The target was the TrfB transcriptional repressor protein domain-containing protein from Photobacterium, possibly one domain of it: MKRLSGIKLEHIAACLAVHSLRDIPQLNRDAVLWAAKNGQSSSVAAARSGIHYKMVSRAAKKVLETHQIMMQAYLDIEPDPITMHGNTKEAKEIRKERKAKLLQYNLKK

The starting design was a 79-residue minibinder: SSLRERYFPQYKSMKSPREKRLLFKVVRYLVRFFGEFGNLRALRHLYGLALDIYKVSGNENWRRLAASARRAIEAVEAS

Modelled complex:
């Protein structure tokens, strides 16, 4: 599933776990995970699972949106590079890169 | 920029109730996750984040989430 390419299966599972089974039913979760593991489309996964392809596609979109927020939260928790490494050029570059990533996630709509 | 910089910029940039609700669900998950692994640093950060969002929003769900994070911190410190 190209939409979730580069996201580890464990992280996809964590993103699914953010949501209730009412919001993302078990069959939809299984289809998304299978598609991501096997590099298959939402249509192929939906056909295999006996559900409409839009159910898989919508679940994958929720995973992607959740992943974006999750990455923002992880980056926000990380220690300030200046505090960890001192006020060095390298620490300033790490801080600049972290701010750029946070801005990127905030602007994705 | 302050070493105490909070999650306020990300919260302000979230313009829809849907995005704010998703943030709440993510933070709730992370409080549970880091509570289970005993990560006090992350829990203290999430506690402060939830309190800060409560202060700017008035949303009681965020106050209750902050209380949950505080209980997780206390449980880890007692173990």
């Amino acid at each position: 599933m190209k939409r979730l390419s580069g996201i580890k299966l464990e992280h996809i599972a964590a993103c699914l776990a953010v949501h209730s089974l009412r919001d993302i039913p078990q069959l939809n979760r299984d289809a998304v995970l299978w598609a991501a593991k096997n590099g298959q489309s939402s249509s192929v996964a939906a056909a295999r699972s006996g559900i409409h392809y839009k159910m898989v596609s919508r679940a994958a979109k929720k995973v992607l949106e959740t992943h974006q927020i999750m990455m923002q939260a992880y980056l926000d928790i990380e220690p300030d590079p200046i505090t960890m490494h001192g006020n060095t050029k390298e620490a300033k570059e790490i801080r600049k890169e972290r701010k750029a990533k946070l801005l990127q996630y905030n602007l994705k709509k | 920029s302050s070493l105490r910089e909070r999650y306020f910029p990300q919260y302000k940039s979230m313009k829809s109730p849907r995005e704010k609700r998703l943030l709440f669900k993510v933070v709730r998950y992370l409080v549970r996750f880091f509570g289970e692994f005993g990560n006090l640093r992350a829990l203290r950060h999430l506690y402060g984040l939830a309190l800060d969002i409560y202060k700017v929003s008035g949303n009681e769900n965020w106050r209750r989430l902050a209380a949950s994070a505080r209980r997780a911190i206390e449980a880890v410190e007692a173990s």

The site centered on a hydrophobic patch formed by target Ala14, Ala17, Val18, Ile69, Met70 and Tyr74. The binder's second helix lay across it, with binder Arg18 and Lys25 forming salt bridges to target Glu65 and Asp23. Its third helix met the target loop around Asp76 and Ile77. All structures and binding outcomes here were computed, not measured.

Round 1 combined Tyr7Thr and Leu30Glu. Binder Tyr7, in a loop, had grazed target Ile69, Gln72 and Asp76, while Leu30, in the second helix, had rested on target Met70 and Tyr74. The pair was computed to be strongly unfavorable, and the start remained the incumbent. No reliable pose emerged. Burying a carboxylate against methionine and an aromatic ring was a plausible cause, though the two edits were not separated.

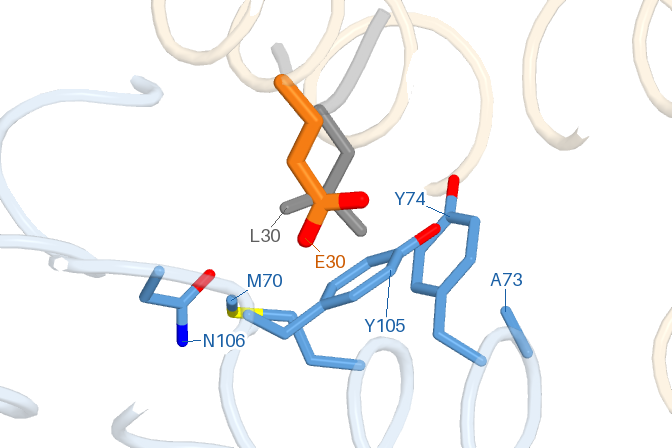
Leu30Glu is shown with the old side chain in gray, the new one in orange, and target Met70, Ala73, Tyr74, Tyr105 and Asn106 in blue. The close-ups each come from a single predicted structure, whose polar contacts are dashed; the discussion ignores those that don't recur across predictions.

Round 2 tried Leu46Ile in the binder's third helix, where leucine had leaned on target Ile77. By the model, the variant was far less likely to bind. The isoleucine held no stable contact with the target. Branching nearer the backbone may have shortened its reach or strained the helix, although that lost contact hardly explained so large an effect.

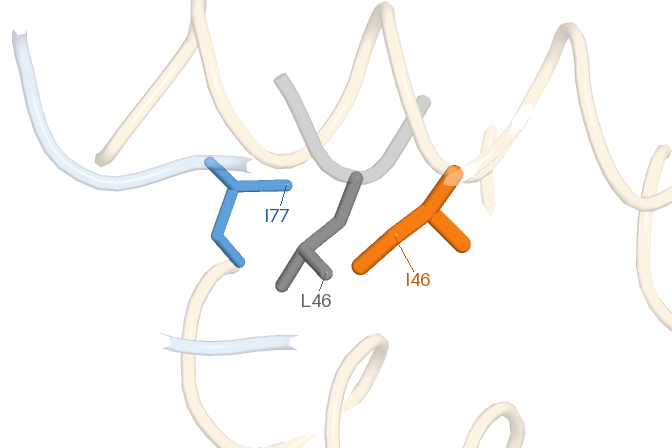
Leu46Ile is shown beside target Ile77.

Round 3 made Leu22Glu in the second helix, at a leucine nestled against target Glu65, Thr66 and Ile69. This was computed to be highly unfavorable. The binder could no longer be placed with confidence, probably because a well-fitted hydrophobic side chain had given way to a negative charge beside target Glu65.

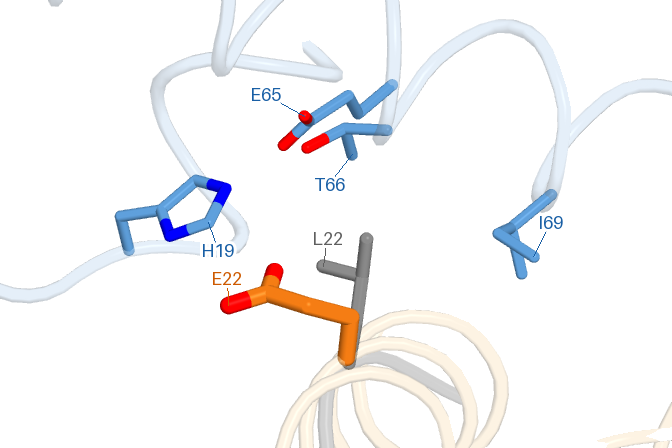
Leu22Glu is overlaid on the earlier pose, near target His19, Glu65, Thr66 and Ile69.

Round 4 introduced Tyr29Asp farther along that helix, where the ring had covered target Ala14, Ala17, Val18 and Met70. Binding became much less likely, by the model, and no dependable complex was predicted. Aspartate was presumably too short to cover this nonpolar surface and costly to strip of water.

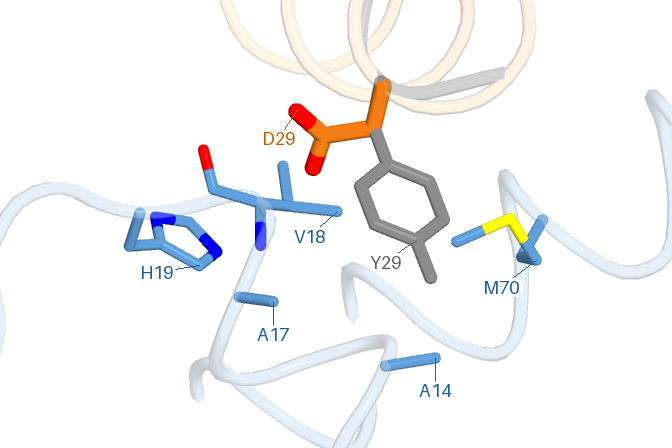
Tyr29Asp is overlaid on the earlier pose, facing target Ala14, Ala17, Val18, His19 and Met70.

Round 5 put Arg6Pro into a binder loop, where arginine had only brushed target Asp76. The edit was computed to be favorable and entered the incumbent. Proline touched the same aspartate just as lightly, so contacts did not explain the gain. Its ring may have helped by restricting the loop's backbone.

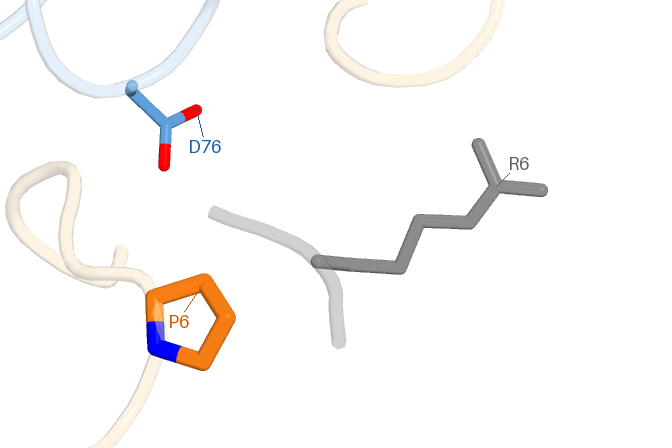
Arg6Pro is shown near target Asp76, with the old binder overlaid on the new pose.

Round 6 tested Gln10Ile in the first helix, at a position with no consistent target contact. The model made this variant far less likely to bind than the new incumbent, and gave it no trustworthy pose. The contacts offered no reason, though the edit might have disturbed the binder's own fold.

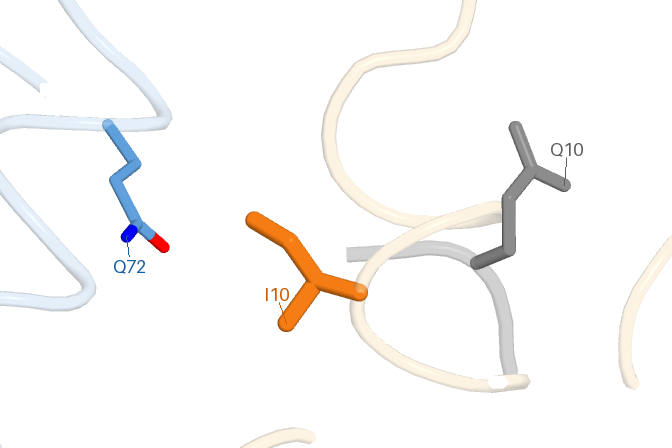
Gln10Ile is shown with target Gln72.

Round 7 placed Leu23Pro in the second helix, where leucine had skimmed target Ile69. The computed effect was strongly unfavorable, and the binder's placement became uncertain. Proline lacks the amide hydrogen needed for helical hydrogen bonding, so it probably distorted the helix carrying most of the interface.

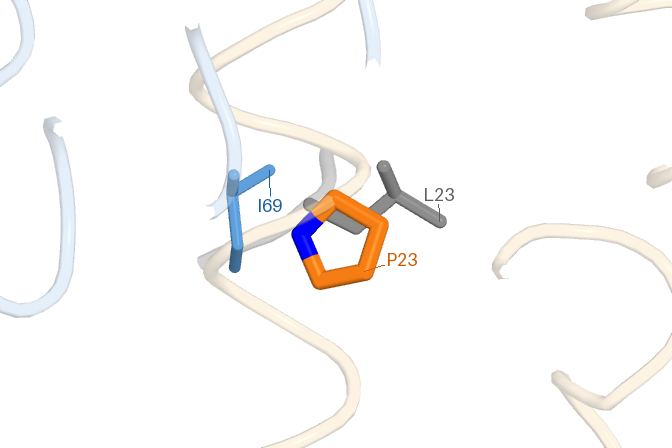
Leu23Pro is overlaid on the earlier pose beside target Ile69.

Round 8 paired Tyr29Phe with Lys55Gly. The tyrosine had lain on target Ala14, Ala17, Val18 and Met70, while the lysine, in the third helix, had no lasting target contact. Together the edits made binding more likely, by the model, and both were carried forward. Phenylalanine kept the same partners, but the pose moved: binder Leu23 settled onto target Ile69, and binder Phe34 left target Ile77. Losing the hydroxyl may have suited the nonpolar patch, but neither edit could be credited alone.

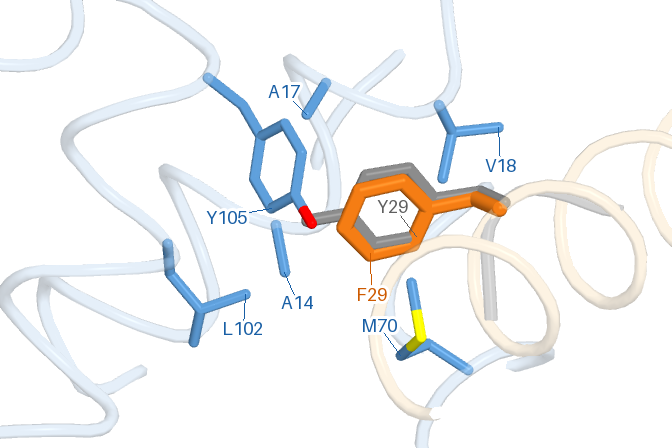
Tyr29Phe is shown among target Ala14, Ala17, Val18, Met70, Leu102 and Tyr105, with the old binder overlaid on the new pose.

Round 9 made Phe34Glu in the second helix, where the ring by then had no regular partner on the target. It was computed to be favorable and joined the incumbent. The glutamate formed a hydrogen bond with target Tyr74 and a salt bridge with target Arg98. Binder Phe33 and Phe37 also gained packing against that arginine, and Phe37 against target Glu97. Meanwhile, binder Phe29 lost target Met70, and binder Leu46 lost target Ile77. A charge with complementary partners had replaced an idle ring, and probably helped draw in the target helix bearing Arg98.

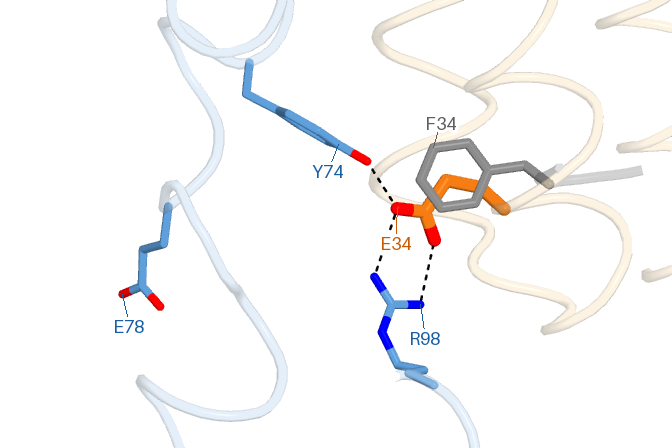
Phe34Glu is shown with target Tyr74, Glu78 and Arg98.

Round 10 tried Ala42Phe in the third helix, where alanine had made glancing contact with target Tyr74 and Ile77. The edit was computed to be about neutral and was not kept. The ring packed against both residues and reached target Glu78 and Pro81. Binder Arg41 gained a hydrogen bond to the backbone of target Ile77 and a salt bridge to target Glu78. The cost of ordering this stretch of the target may have offset the added contacts.

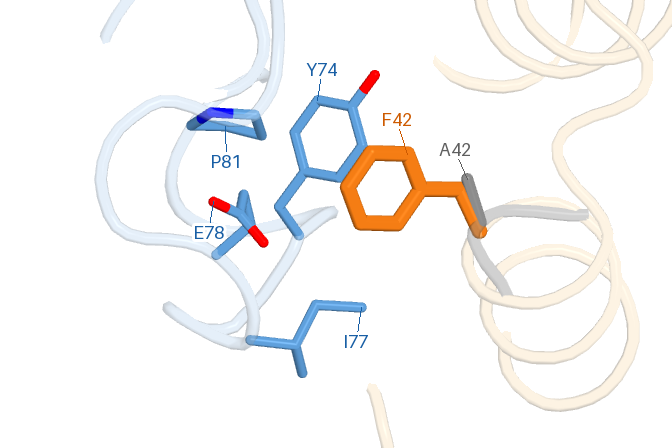
Ala42Phe is shown against target Tyr74, Ile77, Glu78 and Pro81.

Round 11 combined Leu23Phe and Phe29Trp. The leucine had rested on target Ile69, and the phenylalanine on target Ala14, Ala17, Val18, Leu102 and Tyr105. By the model, the result was much less likely to bind. In a shifted pose, binder Phe23 added target Gln72, while Trp29 traded target Leu102 and Tyr105 for Met70. Binder Tyr7 took over from Phe8 at target Gln72 and Ala73, and binder Leu22 lost target Thr66. Extra bulk probably unseated the helix, though this round could not apportion the blame.

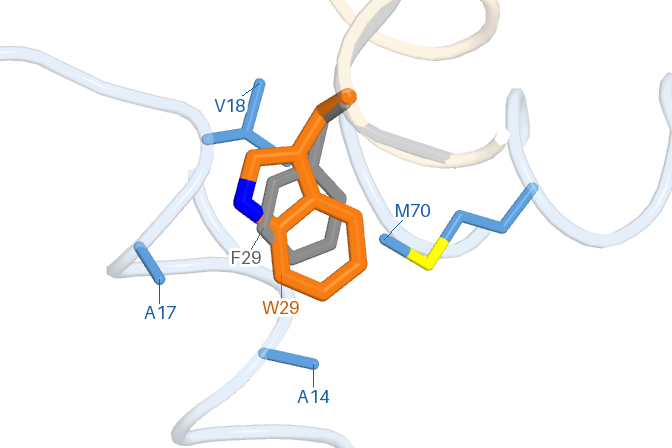
Phe29Trp is shown with target Ala14, Ala17, Val18 and Met70, with the old binder overlaid on the new pose.

Round 12 tested Leu23Met, again replacing the leucine on target Ile69. Binding was about as likely as before, by the model, and the incumbent stood. Methionine preserved that contact. Binder Arg41 picked up target Ile77 and Glu78, while binder Phe8 lost target Ala73. A flexible hydrophobic side chain of similar size could apparently do the same job.

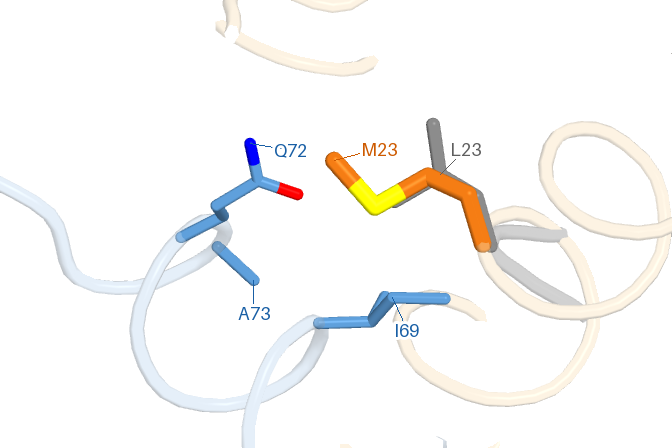
Leu23Met is shown near target Ile69, Gln72 and Ala73.

Round 13 introduced Leu22Ala where leucine had sat against target Glu65, Thr66 and Ile69. The edit was computed to be very unfavorable and yielded no credible pose. Since alanine is uncharged and suits helices, the result suggested that the leucine's packing itself mattered, beyond any repulsion in round 3.

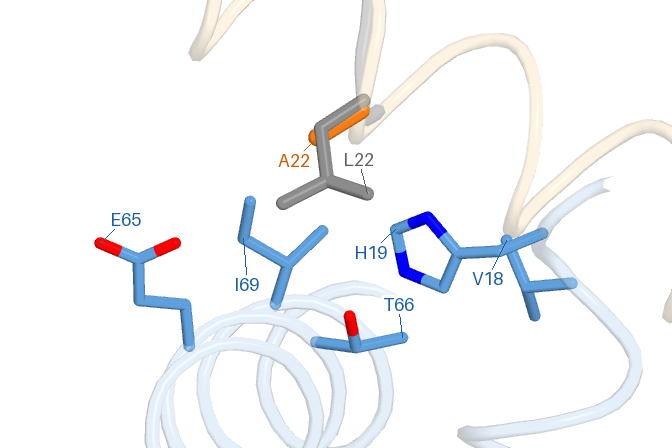
Leu22Ala is overlaid on the earlier pose, among target Val18, His19, Glu65, Thr66 and Ile69.

Round 14 made Phe29Ala at the ring lying between target Ala14, Ala17 and Val18 and target Leu102 and Tyr105. The model found the variant far less likely to bind and could not position it reliably. A methyl group presumably left this space unfilled. Both short residues tried here, one charged and one nonpolar, had now fared poorly.

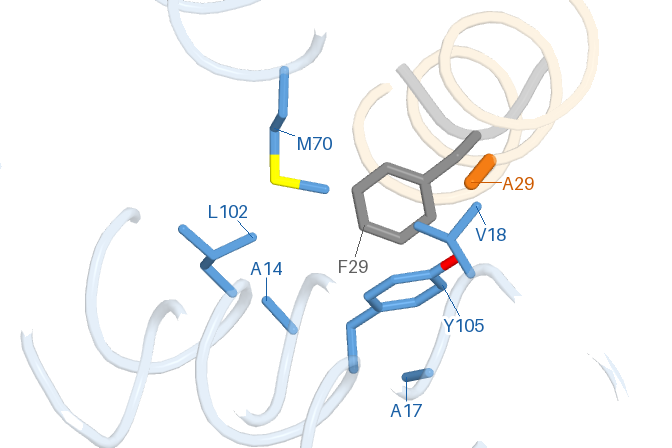
Phe29Ala is shown among target Ala14, Ala17, Val18, Met70, Leu102 and Tyr105.

Round 15 tried Leu22Phe at the binder's contact with target Glu65, Thr66 and Ile69. Its computed effect was strongly unfavorable, with no well-defined complex. Hydrophobicity alone seemed insufficient. With charged, smaller and larger replacements all disfavored, the likeliest reading was that this spot required something close to leucine's shape.

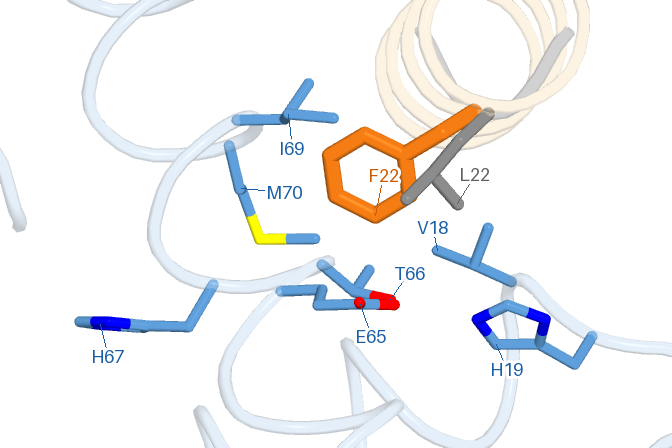
Leu22Phe is overlaid on the earlier pose, with target residues including Val18, Glu65, Thr66, Ile69 and Met70.

Round 16 tested Leu23Phe alone, at the leucine packed against target Ile69. By the model, binding became far less likely. The ring reached target Gln72 and Ala73 as well, but the binder moved. Its Glu19 gained target Met84, its Phe29 exchanged target Leu102 for Met70, its Phe8 lost target Ala73, and its Leu22 lost target Thr66. The rigid ring probably acted as a wedge where methionine could adapt. This edit could have accounted for round 11 by itself, leaving the effect of binder Trp29 unresolved.

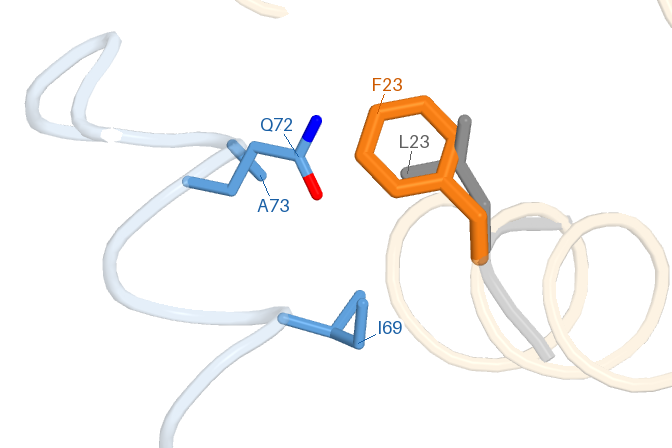
Leu23Phe is shown with target Ile69, Gln72 and Ala73, with the old binder overlaid on the new pose.

Round 17 paired Phe33Gln with Ala42Ser. The phenylalanine, in the second helix, had packed against target Arg98, Lys101, Leu102 and Tyr105, while the alanine had grazed target Tyr74 and Ile77. The pair was computed to be highly unfavorable and was dropped. Glutamine found no stable partner, and serine only brushed target Tyr74. As the pose changed, binder Phe29 left target Leu102 and Tyr105 for Met70, which binder Leu30 no longer packed against. Removing the ring plausibly loosened the hold on the target helix bearing Leu102, although the serine could have contributed.

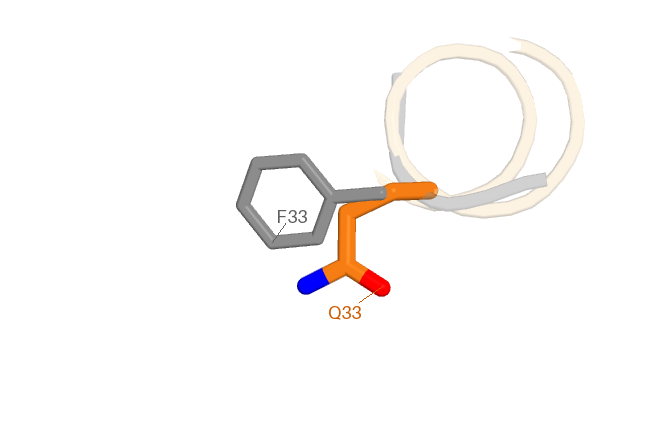
Phe33Gln is shown with the old binder overlaid on the new pose and no target residue near enough to draw.

The best design overall was the incumbent from round 9, carrying Arg6Pro, Tyr29Phe, Phe34Glu and Lys55Gly. By the model, it was far more likely to bind than the start, and its interface was predicted with confidence.

Its sequence was: SSLREPYFPQYKSMKSPREKRLLFKVVRFLVRFEGEFGNLRALRHLYGLALDIYGVSGNENWRRLAASARRAIEAVEAS

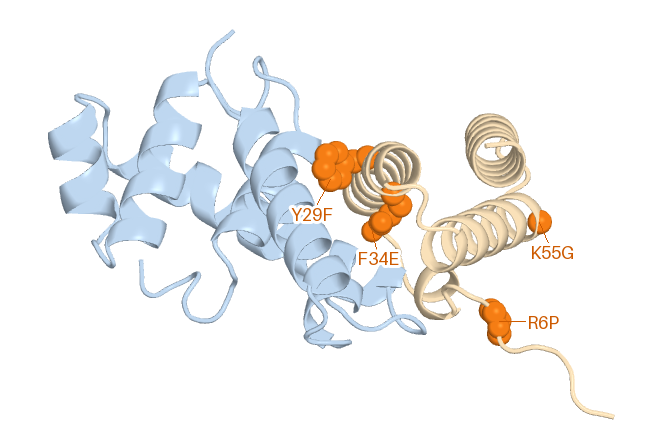
The final complex is shown with the target in pale blue, the binder in pale orange, and side chains that differ from the start as orange spheres.

Against this target, the predictions favored an unbroken helix with a closely fitted hydrophobic face. That meant leucine at binder position 22 against target Glu65, Thr66 and Ile69, and leucine or methionine at 23. Binder Val26 and Leu30 covered target Met70, and phenylalanines at binder positions 29 and 33 spanned the surface from target Ala14 to Tyr105. Charges were favored where they had partners, most clearly binder Glu34 with target Tyr74 and Arg98. Binder Arg18, Lys25 and Glu36 paired with target Glu65, Asp23 and Lys101, respectively, but like Val26 were never varied. Outside that helix, the predictions preferred binder Pro6, Gln10 and Leu46 to the alternatives tried, for reasons the contacts left unclear.

The predictions disfavored acidic or very small side chains at binder positions 22 and 29, phenylalanine at 22 or 23, and proline at 23. The case against Leu30Glu and Phe33Gln rested on paired edits only. Added bulk at binder position 42 brought more contact but no predicted gain, so the fit of the central helix appeared to matter more than a wider footprint on the target loop.